Mutations in a minibinder designed against a YncE family protein

Target, a YncE family protein from Bacillus toyonensis (possibly a single domain): MDLNIGNIVAEHPTSSDYPNIIQISLLDEFAYVTGEFPGSGTALIVIELSTFHEVGTIFTGAYYNSFLSLSPNQPVALLGDKATNEINIINTVQQLSTGTISVISPIDAAFTPDGKYLYIAQPEQNTVTILNSFDYTVNTVVTVGASPKSVAI

Starting binder, 92 residues: SKEIEKKIEAIYDELKEQIKEELGPDSELKPGDLQEKKSPKNKKISYYFLHLYAKYKGKDGKERRDSFLFIFQVDPNGNVTFAQAYRFRNLR

Computed backbone of the complex, before any changes:
Amino acid sequence: MDLNIGNIVAEHPTSSDYPNIIQISLLDEFAYVTGEFPGSGTALIVIELSTFHEVGTIFTGAYYNSFLSLSPNQPVALLGDKATNEINIINTVQQLSTGTISVISPIDAAFTPDGKYLYIAQPEQNTVTILNSFDYTVNTVVTVGASPKSVAI
Amino acid sequence: SKEIEKKIEAIYDELKEQIKEELGPDSELKPGDLQEKKSPKNKKISYYFLHLYAKYKGKDGKERRDSFLFIFQVDPNGNVTFAQAYRFRNLR
């Protein structure tokens, strides 16, 4: 079988052995795939699932990524890594970074199913930080007994 | 389901053989985890994503590491289609 089976075989540079993180938007029929681009940092590759074509690339200007979370009800993607103390906020309709959330050593983030809150796991702080998803202000900081490794809601 | 995953595995084994022929007999291929995501517009349609990590020797004799992303679609009747492949090359 030819790997180019009637569709575009996209080639993207990668500088690491990290797997590309994939999420599907609950709002549309797109998949978002993380990629590292030497000299440009991390980007989201946008795949249209109706055609399986790459239709966009969203550069964040950030390096290192270990998690990607999509809002269930807003055109928002969050891309972050514990090493940067930042979570990049990406508008998936405008296809651009709109800002950052400053949090210490985030290893994962997840929206609640209703989209109202964002849970951020910070094991080095022994906390889960809960933000209001509309403006990313702190709602609650929960102290936990063991270092959290991920957030599942 | 396990039945759908078996169908995907059969197609994936064929894809691995083709990639090994392309990359050479000393290539090392490692599968990633299989991820299922349901279509938000139709919960009876699913997409399956599977990575394949390849370590091989390029034409210049240098060790290279590429990854492949395979996308499968499962229709409401359980039919599995290999929809697309992406190759992520280290362009160093």

The site includes target strands bearing the hydrophobic Ile22, Ile24, Val33, Ile45, Ile47 and Phe52. Around them lie the N-terminal segment and loops carrying the acidic Asp17 and Glu29. The binder faces this surface with a sheet, neighboring loops and its first helix. All structures and binding effects here are model predictions, and experiments might show otherwise. Each variant is made from and compared with the reference, the best design up to that point.

His51Tyr, in binder strand 3, sends computed binding sharply up. Both side chains hydrogen bond to the backbone of target Asn20, but tyrosine also packs against target Asn20 and Ile22. Binder Tyr86 gains a hydrogen bond to the target Glu54 backbone as well. These additions plausibly explain the gain, and the variant becomes the reference.

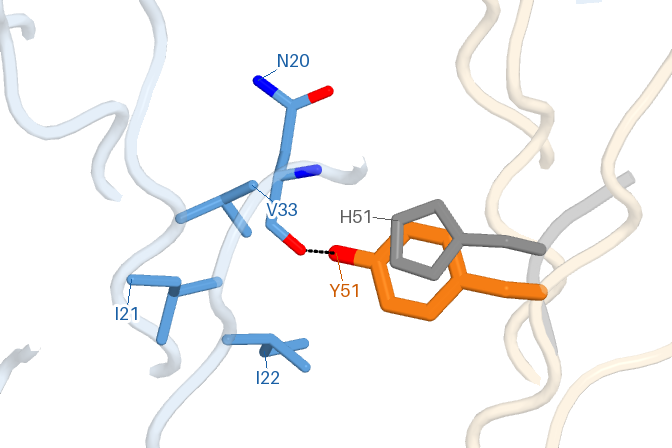
His51Tyr beside target Asn20, Ile22 and Val33, with the old side chain gray, the new one orange and target residues blue. Each close-up shows one of several predicted models, with close polar atoms joined by dashes; the description keeps to bonds found in a majority of the models.

Gln18Glu + Lys37His + Ala85Met leaves computed binding about level. In helix 1, Glu18 gives up the packing and backbone hydrogen bond that glutamine makes with target Leu3. In strand 2, His37 rests on target Ile24 as lysine does, while Met85 in strand 5 only grazes target Ile5 and Gly6. The reference is unchanged.

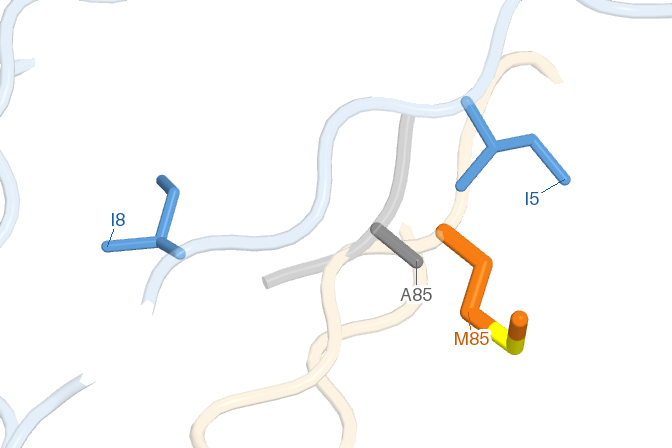
Ala85Met near target Ile5 and Ile8.

With Tyr86Trp, in strand 5, computed binding goes down. Tryptophan keeps the contact with target Ile47 and reaches Gly6 and Ile8, but loses tyrosine's hydrogen bonds to the target backbone at Phe52 and Glu54. The hydroxyl seems to be worth more here than a larger ring.

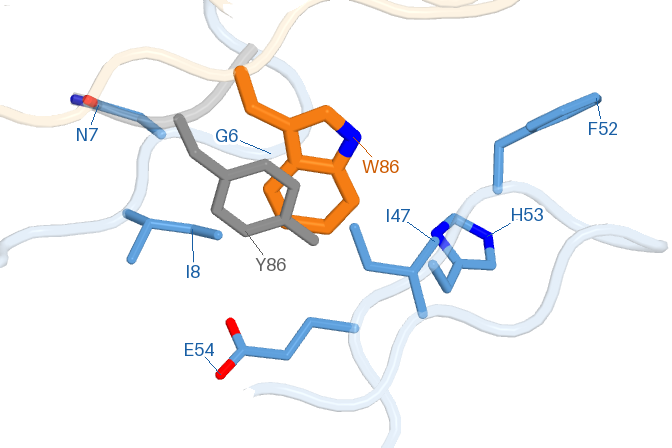
Tyr86Trp among target Gly6, Ile8, Ile47, Phe52 and Glu54.

Glu14Asp + Ala85Gly + Arg89Met lowers computed binding. The shorter Asp14 in helix 1 no longer reaches target Met1, and Gly85 makes only glancing contacts. Met89 replaces a loop arginine that brushes target Glu11, and forms backbone hydrogen bonds with target Ile8 and Ala10. Binder Leu15 leaves target Leu3, and the Tyr86 bond to target Glu54 disappears. No single mutation can be blamed.

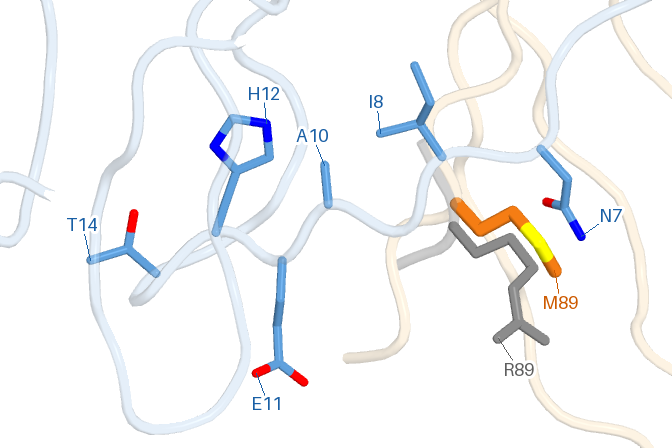
Arg89Met near target Ile8, Ala10 and Glu11.

Computed binding drops steeply with Gln18Tyr + Phe88Gln. Tyr18 still packs on target Leu3, without the hydrogen bond. In strand 5, Phe88 lies against target His12, Asn20, Val33 and Ile45, whereas glutamine hydrogen bonds to Asn20 and touches Ala10 and His12 but leaves Val33 and Ile45. Uncovering those hydrophobic residues is a likely cost, though the two mutations are not separated.

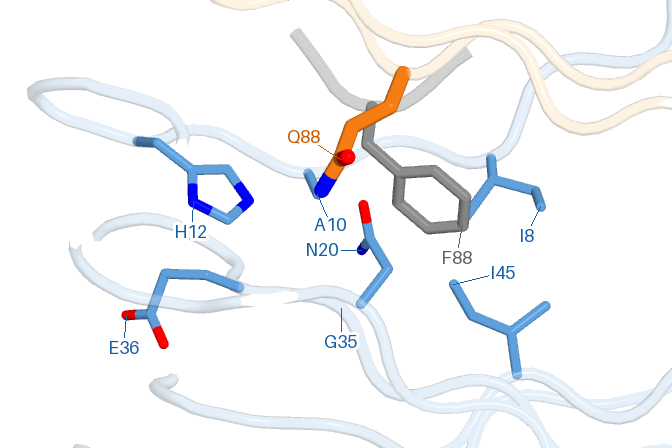
Phe88Gln with target Ala10, His12, Asn20 and Ile45.

Tyr51Glu takes computed binding down. Glutamate retains the backbone hydrogen bond to target Asn20 and the contact with Ile22, but not the packing on Asn20, and binder Tyr86 loses its bond to target Glu54. A carboxylate may be costly to bury beside an isoleucine.

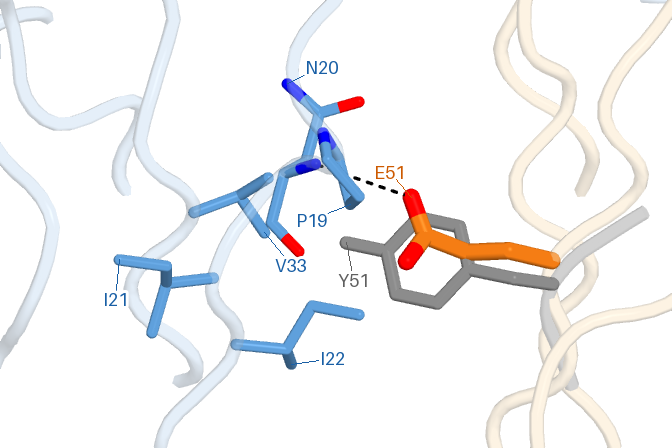
Tyr51Glu beside target Asn20, Ile22 and Val33.

Ala83Phe, in strand 5, brings a large fall in computed binding. Either residue packs on target Phe52, but with the ring present binder Tyr47 loses that partner, binder Phe49 leaves target Ala31, and Tyr86 loses its bond to target Glu54. New contacts, including a salt bridge from binder Arg92 to target Asp17, do not compensate. The bulk probably crowds the packing around target Phe52.

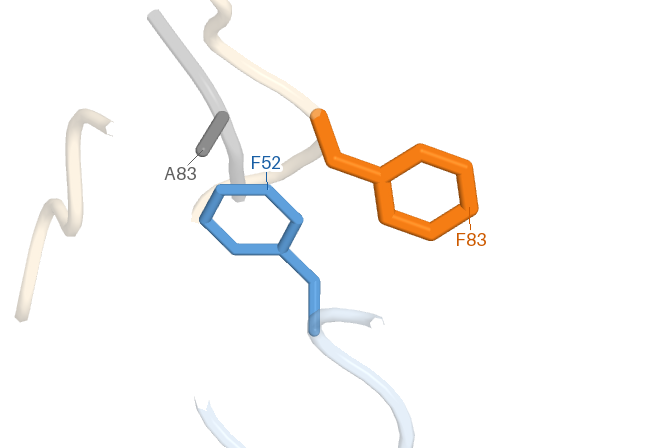
Ala83Phe against target Phe52.

For Lys41Met + Phe49Leu + Gln73Leu, computed binding goes far down. Met41 keeps the loop's contact with target Glu29 and adds Asp28, but removes a positive charge beside these acids. Binder Leu49, in strand 3, still meets target Ile22 and Ile24 but falls short of Ala31. Leu73, in strand 4, loses glutamine's contact with target Phe52. Any of these changes could contribute.

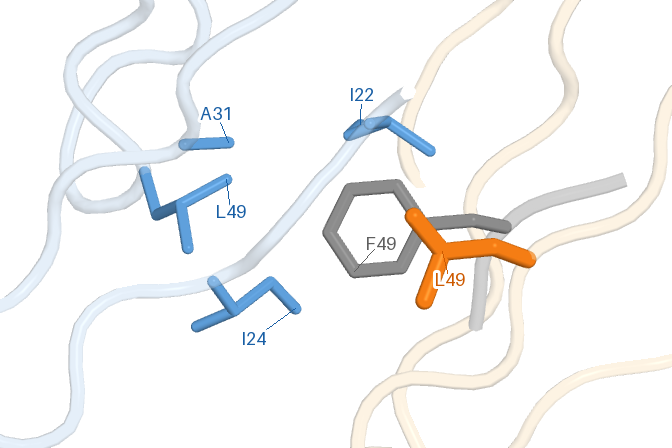
Phe49Leu facing target Ile22, Ile24 and Ala31.

Tyr47Met, in strand 3, reduces computed binding. Methionine preserves the packing on target Leu49 and Phe52 but neither touches nor hydrogen bonds to target Glu29. Tyrosine appears to suit this boundary by offering a ring to the hydrophobic residues and a hydroxyl to the acid.

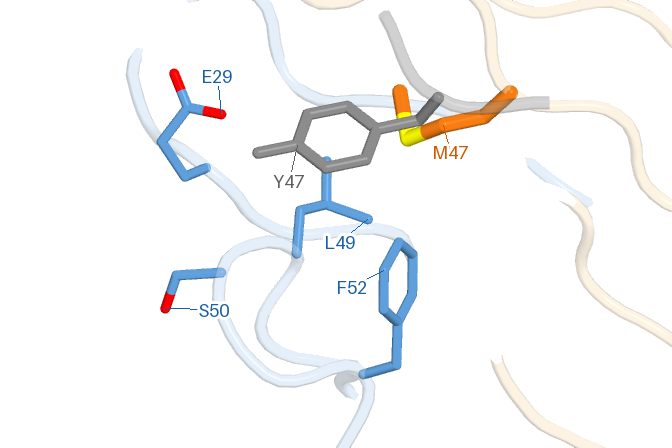
Tyr47Met among target Glu29, Leu49 and Phe52.

Phe49Gly + Leu91Arg + Arg92Lys pulls computed binding down markedly. Glycine abandons target Ile22, Ile24 and Ala31, while Arg91 and Lys92 in the binder's tail pick up target Pro13 and Asp17, respectively. Binder Ile71 and Gln73 also lose target Ile47 and Phe52. The missing ring is the likeliest cause, although it is not tested alone.

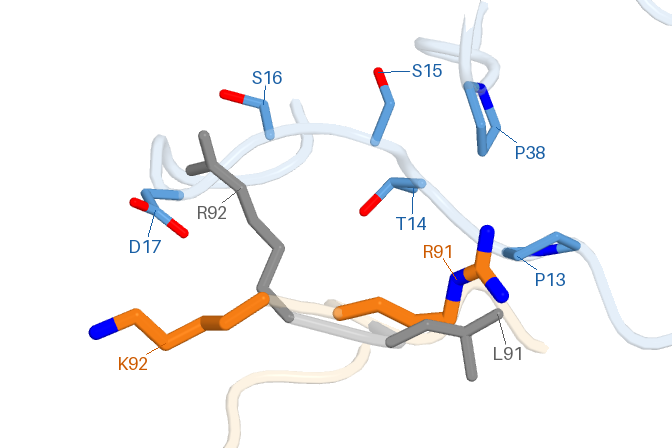
Leu91Arg and Arg92Lys near target Pro13 and Asp17.

Computed binding goes down with Arg87Thr, in strand 5. Arginine only skims target Ile8, whereas Thr87 makes backbone hydrogen bonds with target Ala10 and His12. The Tyr86 bond to target Glu54 is lost again, but the contacts do not clearly explain the decline.

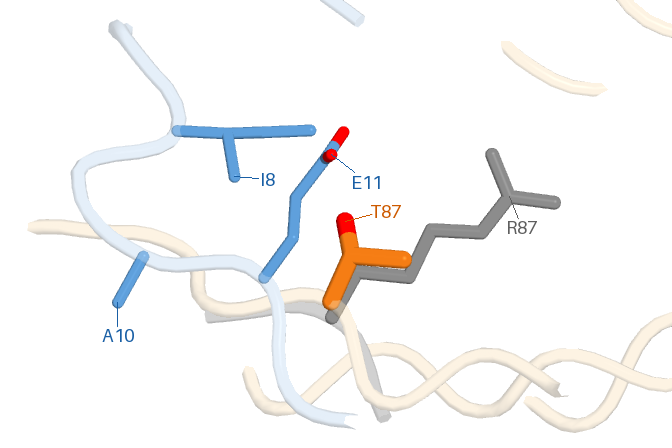
Arg87Thr near target Ile8, Ala10 and Glu11.

Gln18Glu + Lys37His raises computed binding. Glu18 trades target Leu3 for Met1, and His37 keeps the contact with target Ile24, so the contacts offer no evident reason. The same pair gives no gain when accompanied by Ala85Met, which suggests that methionine cancels the benefit. This double mutant becomes the reference.

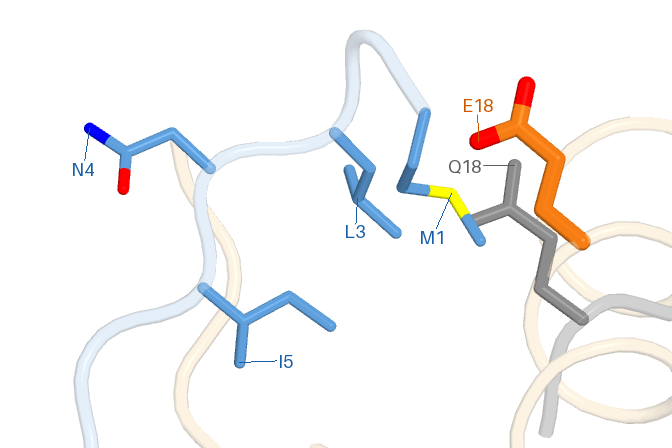
Gln18Glu near target Met1, Leu3 and Ile5.

With Ile19Pro + Gln35Asn + Tyr51Ala, computed binding goes up. None of the new residues steadily touches the target. Light contacts from Ile19 in helix 1 and Gln35 in strand 2 vanish, as does Tyr51's packing on target His12, Asn20 and Ile22. Instead, binder Tyr53 exchanges its hydrogen bond to target Asn20 for one to the Pro19 backbone and packs on Asp17, and binder Pro40 reaches target Leu27. The smaller side chains may let the surfaces settle differently, so Tyr51's advantage seems to depend on context. All three mutations pass into the reference.

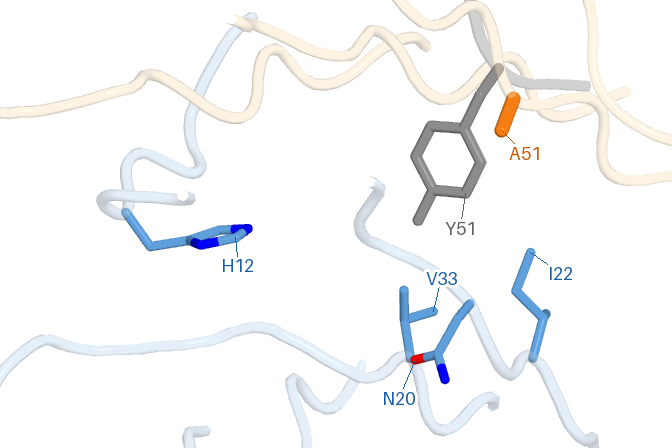
Tyr51Ala beside target His12, Asn20 and Ile22.

Pro40Lys + Arg89Val causes a steep decline in computed binding, and the binder shifts on the target. Pro40 lies along the target loop from Leu26 to Glu29, while lysine makes only a backbone hydrogen bond with Glu29. Val89 packs on target Glu11 and bonds to the Thr14 backbone, but binder His37 leaves target Ile24, and binder Tyr47 loses packing on target Glu29 and Leu49. The rigid proline may help seat the binder, though its effect is not isolated.

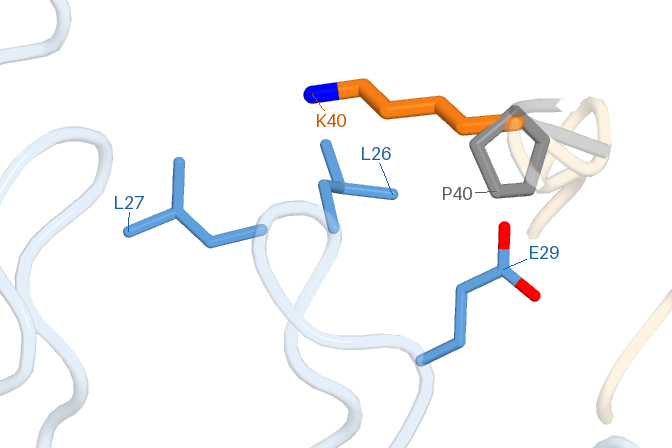
Pro40Lys near target Leu26, Leu27 and Glu29, with the old binder laid onto the new pose.

Asn35Gln + Ala51Tyr + Arg89Val moves computed binding down. The restored Tyr51 packs on target Asn20, while Gln35 and Val89 merely brush target Ile22 and Glu11, respectively. Binder Tyr53 loses target Asp17 and Pro19, and Pro40 loses target Leu27. This fits the idea that small residues at 35 and 51 permit those contacts, although Val89 may share responsibility.

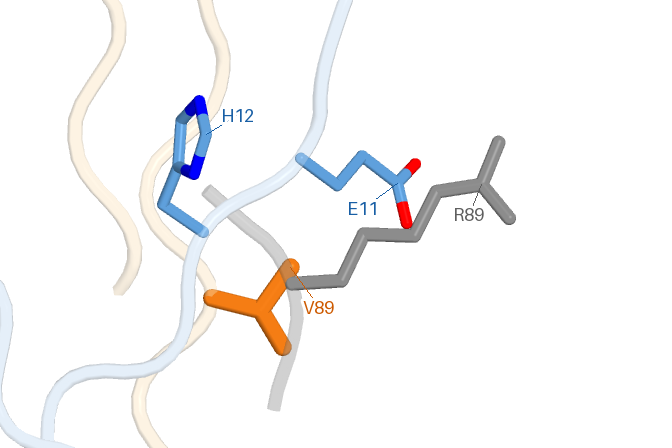
Arg89Val near target Glu11 and His12.

Under Asn35Gln + Gln84Asn, computed binding falls a long way. Asn84, in strand 5, keeps the packing on target Phe52, adds a hydrogen bond to its backbone and touches target Val9. Gln35 again grazes target Ile22. However, binder Tyr53 loses its hydrogen bond to target Pro19, Pro40 leaves target Leu27, and binder Arg65 loses its salt bridge to target Asp17. These losses may outweigh the local gains.

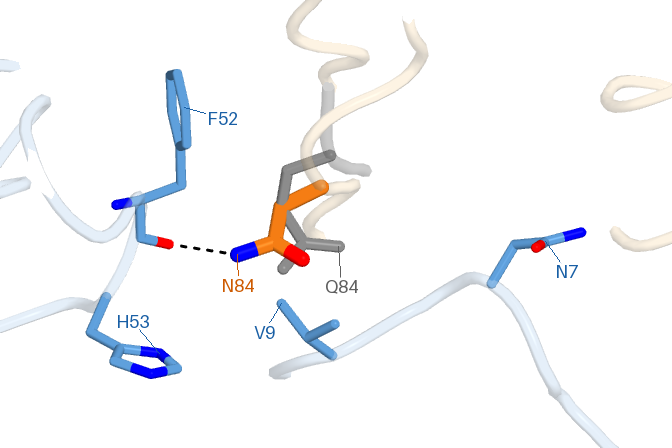
Gln84Asn near target Val9 and Phe52.

The best design overall carries Gln18Glu + Ile19Pro + Gln35Asn + Lys37His + His51Ala relative to the start. Its computed binding is far higher, and its interface is predicted with confidence.

Final binder: SKEIEKKIEAIYDELKEEPKEELGPDSELKPGDLNEHKSPKNKKISYYFLALYAKYKGKDGKERRDSFLFIFQVDPNGNVTFAQAYRFRNLR

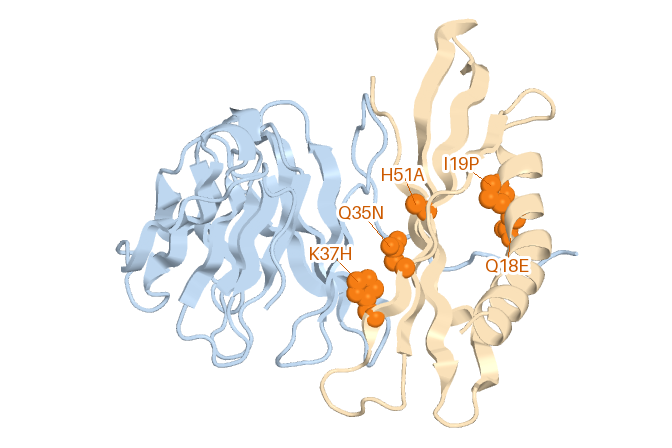
The final complex, with the target pale blue, the binder pale orange and side chains that differ from the start as orange spheres.

The predictions favor a binder that covers the target's hydrophobic strands with aromatic side chains: Phe49 on target Ile22, Ile24 and Ala31, and Phe88 on target Val33 and Ile45, although both are replaced only alongside other mutations. Single mutations support tyrosine at binder positions 47 and 86, where ring packing combines with hydrogen bonds to target Glu29 and to the target backbone at Phe52 and Glu54. They also support a small residue at 83, against target Phe52.

At the edges, the favored arrangement has binder Pro40 on the target's Leu26 to Glu29 loop, with Tyr53 and Arg65 engaging target Pro19 and Asp17. Glu18 and His37 help as a pair. At binder position 51, tyrosine outperforms histidine and glutamate, yet alanine serves well in combination with Pro19 and Asn35. The predictions argue against bulk at 83, methionine at 85, threonine at 87, and new peripheral contacts that come at the expense of established packing and hydrogen bonds.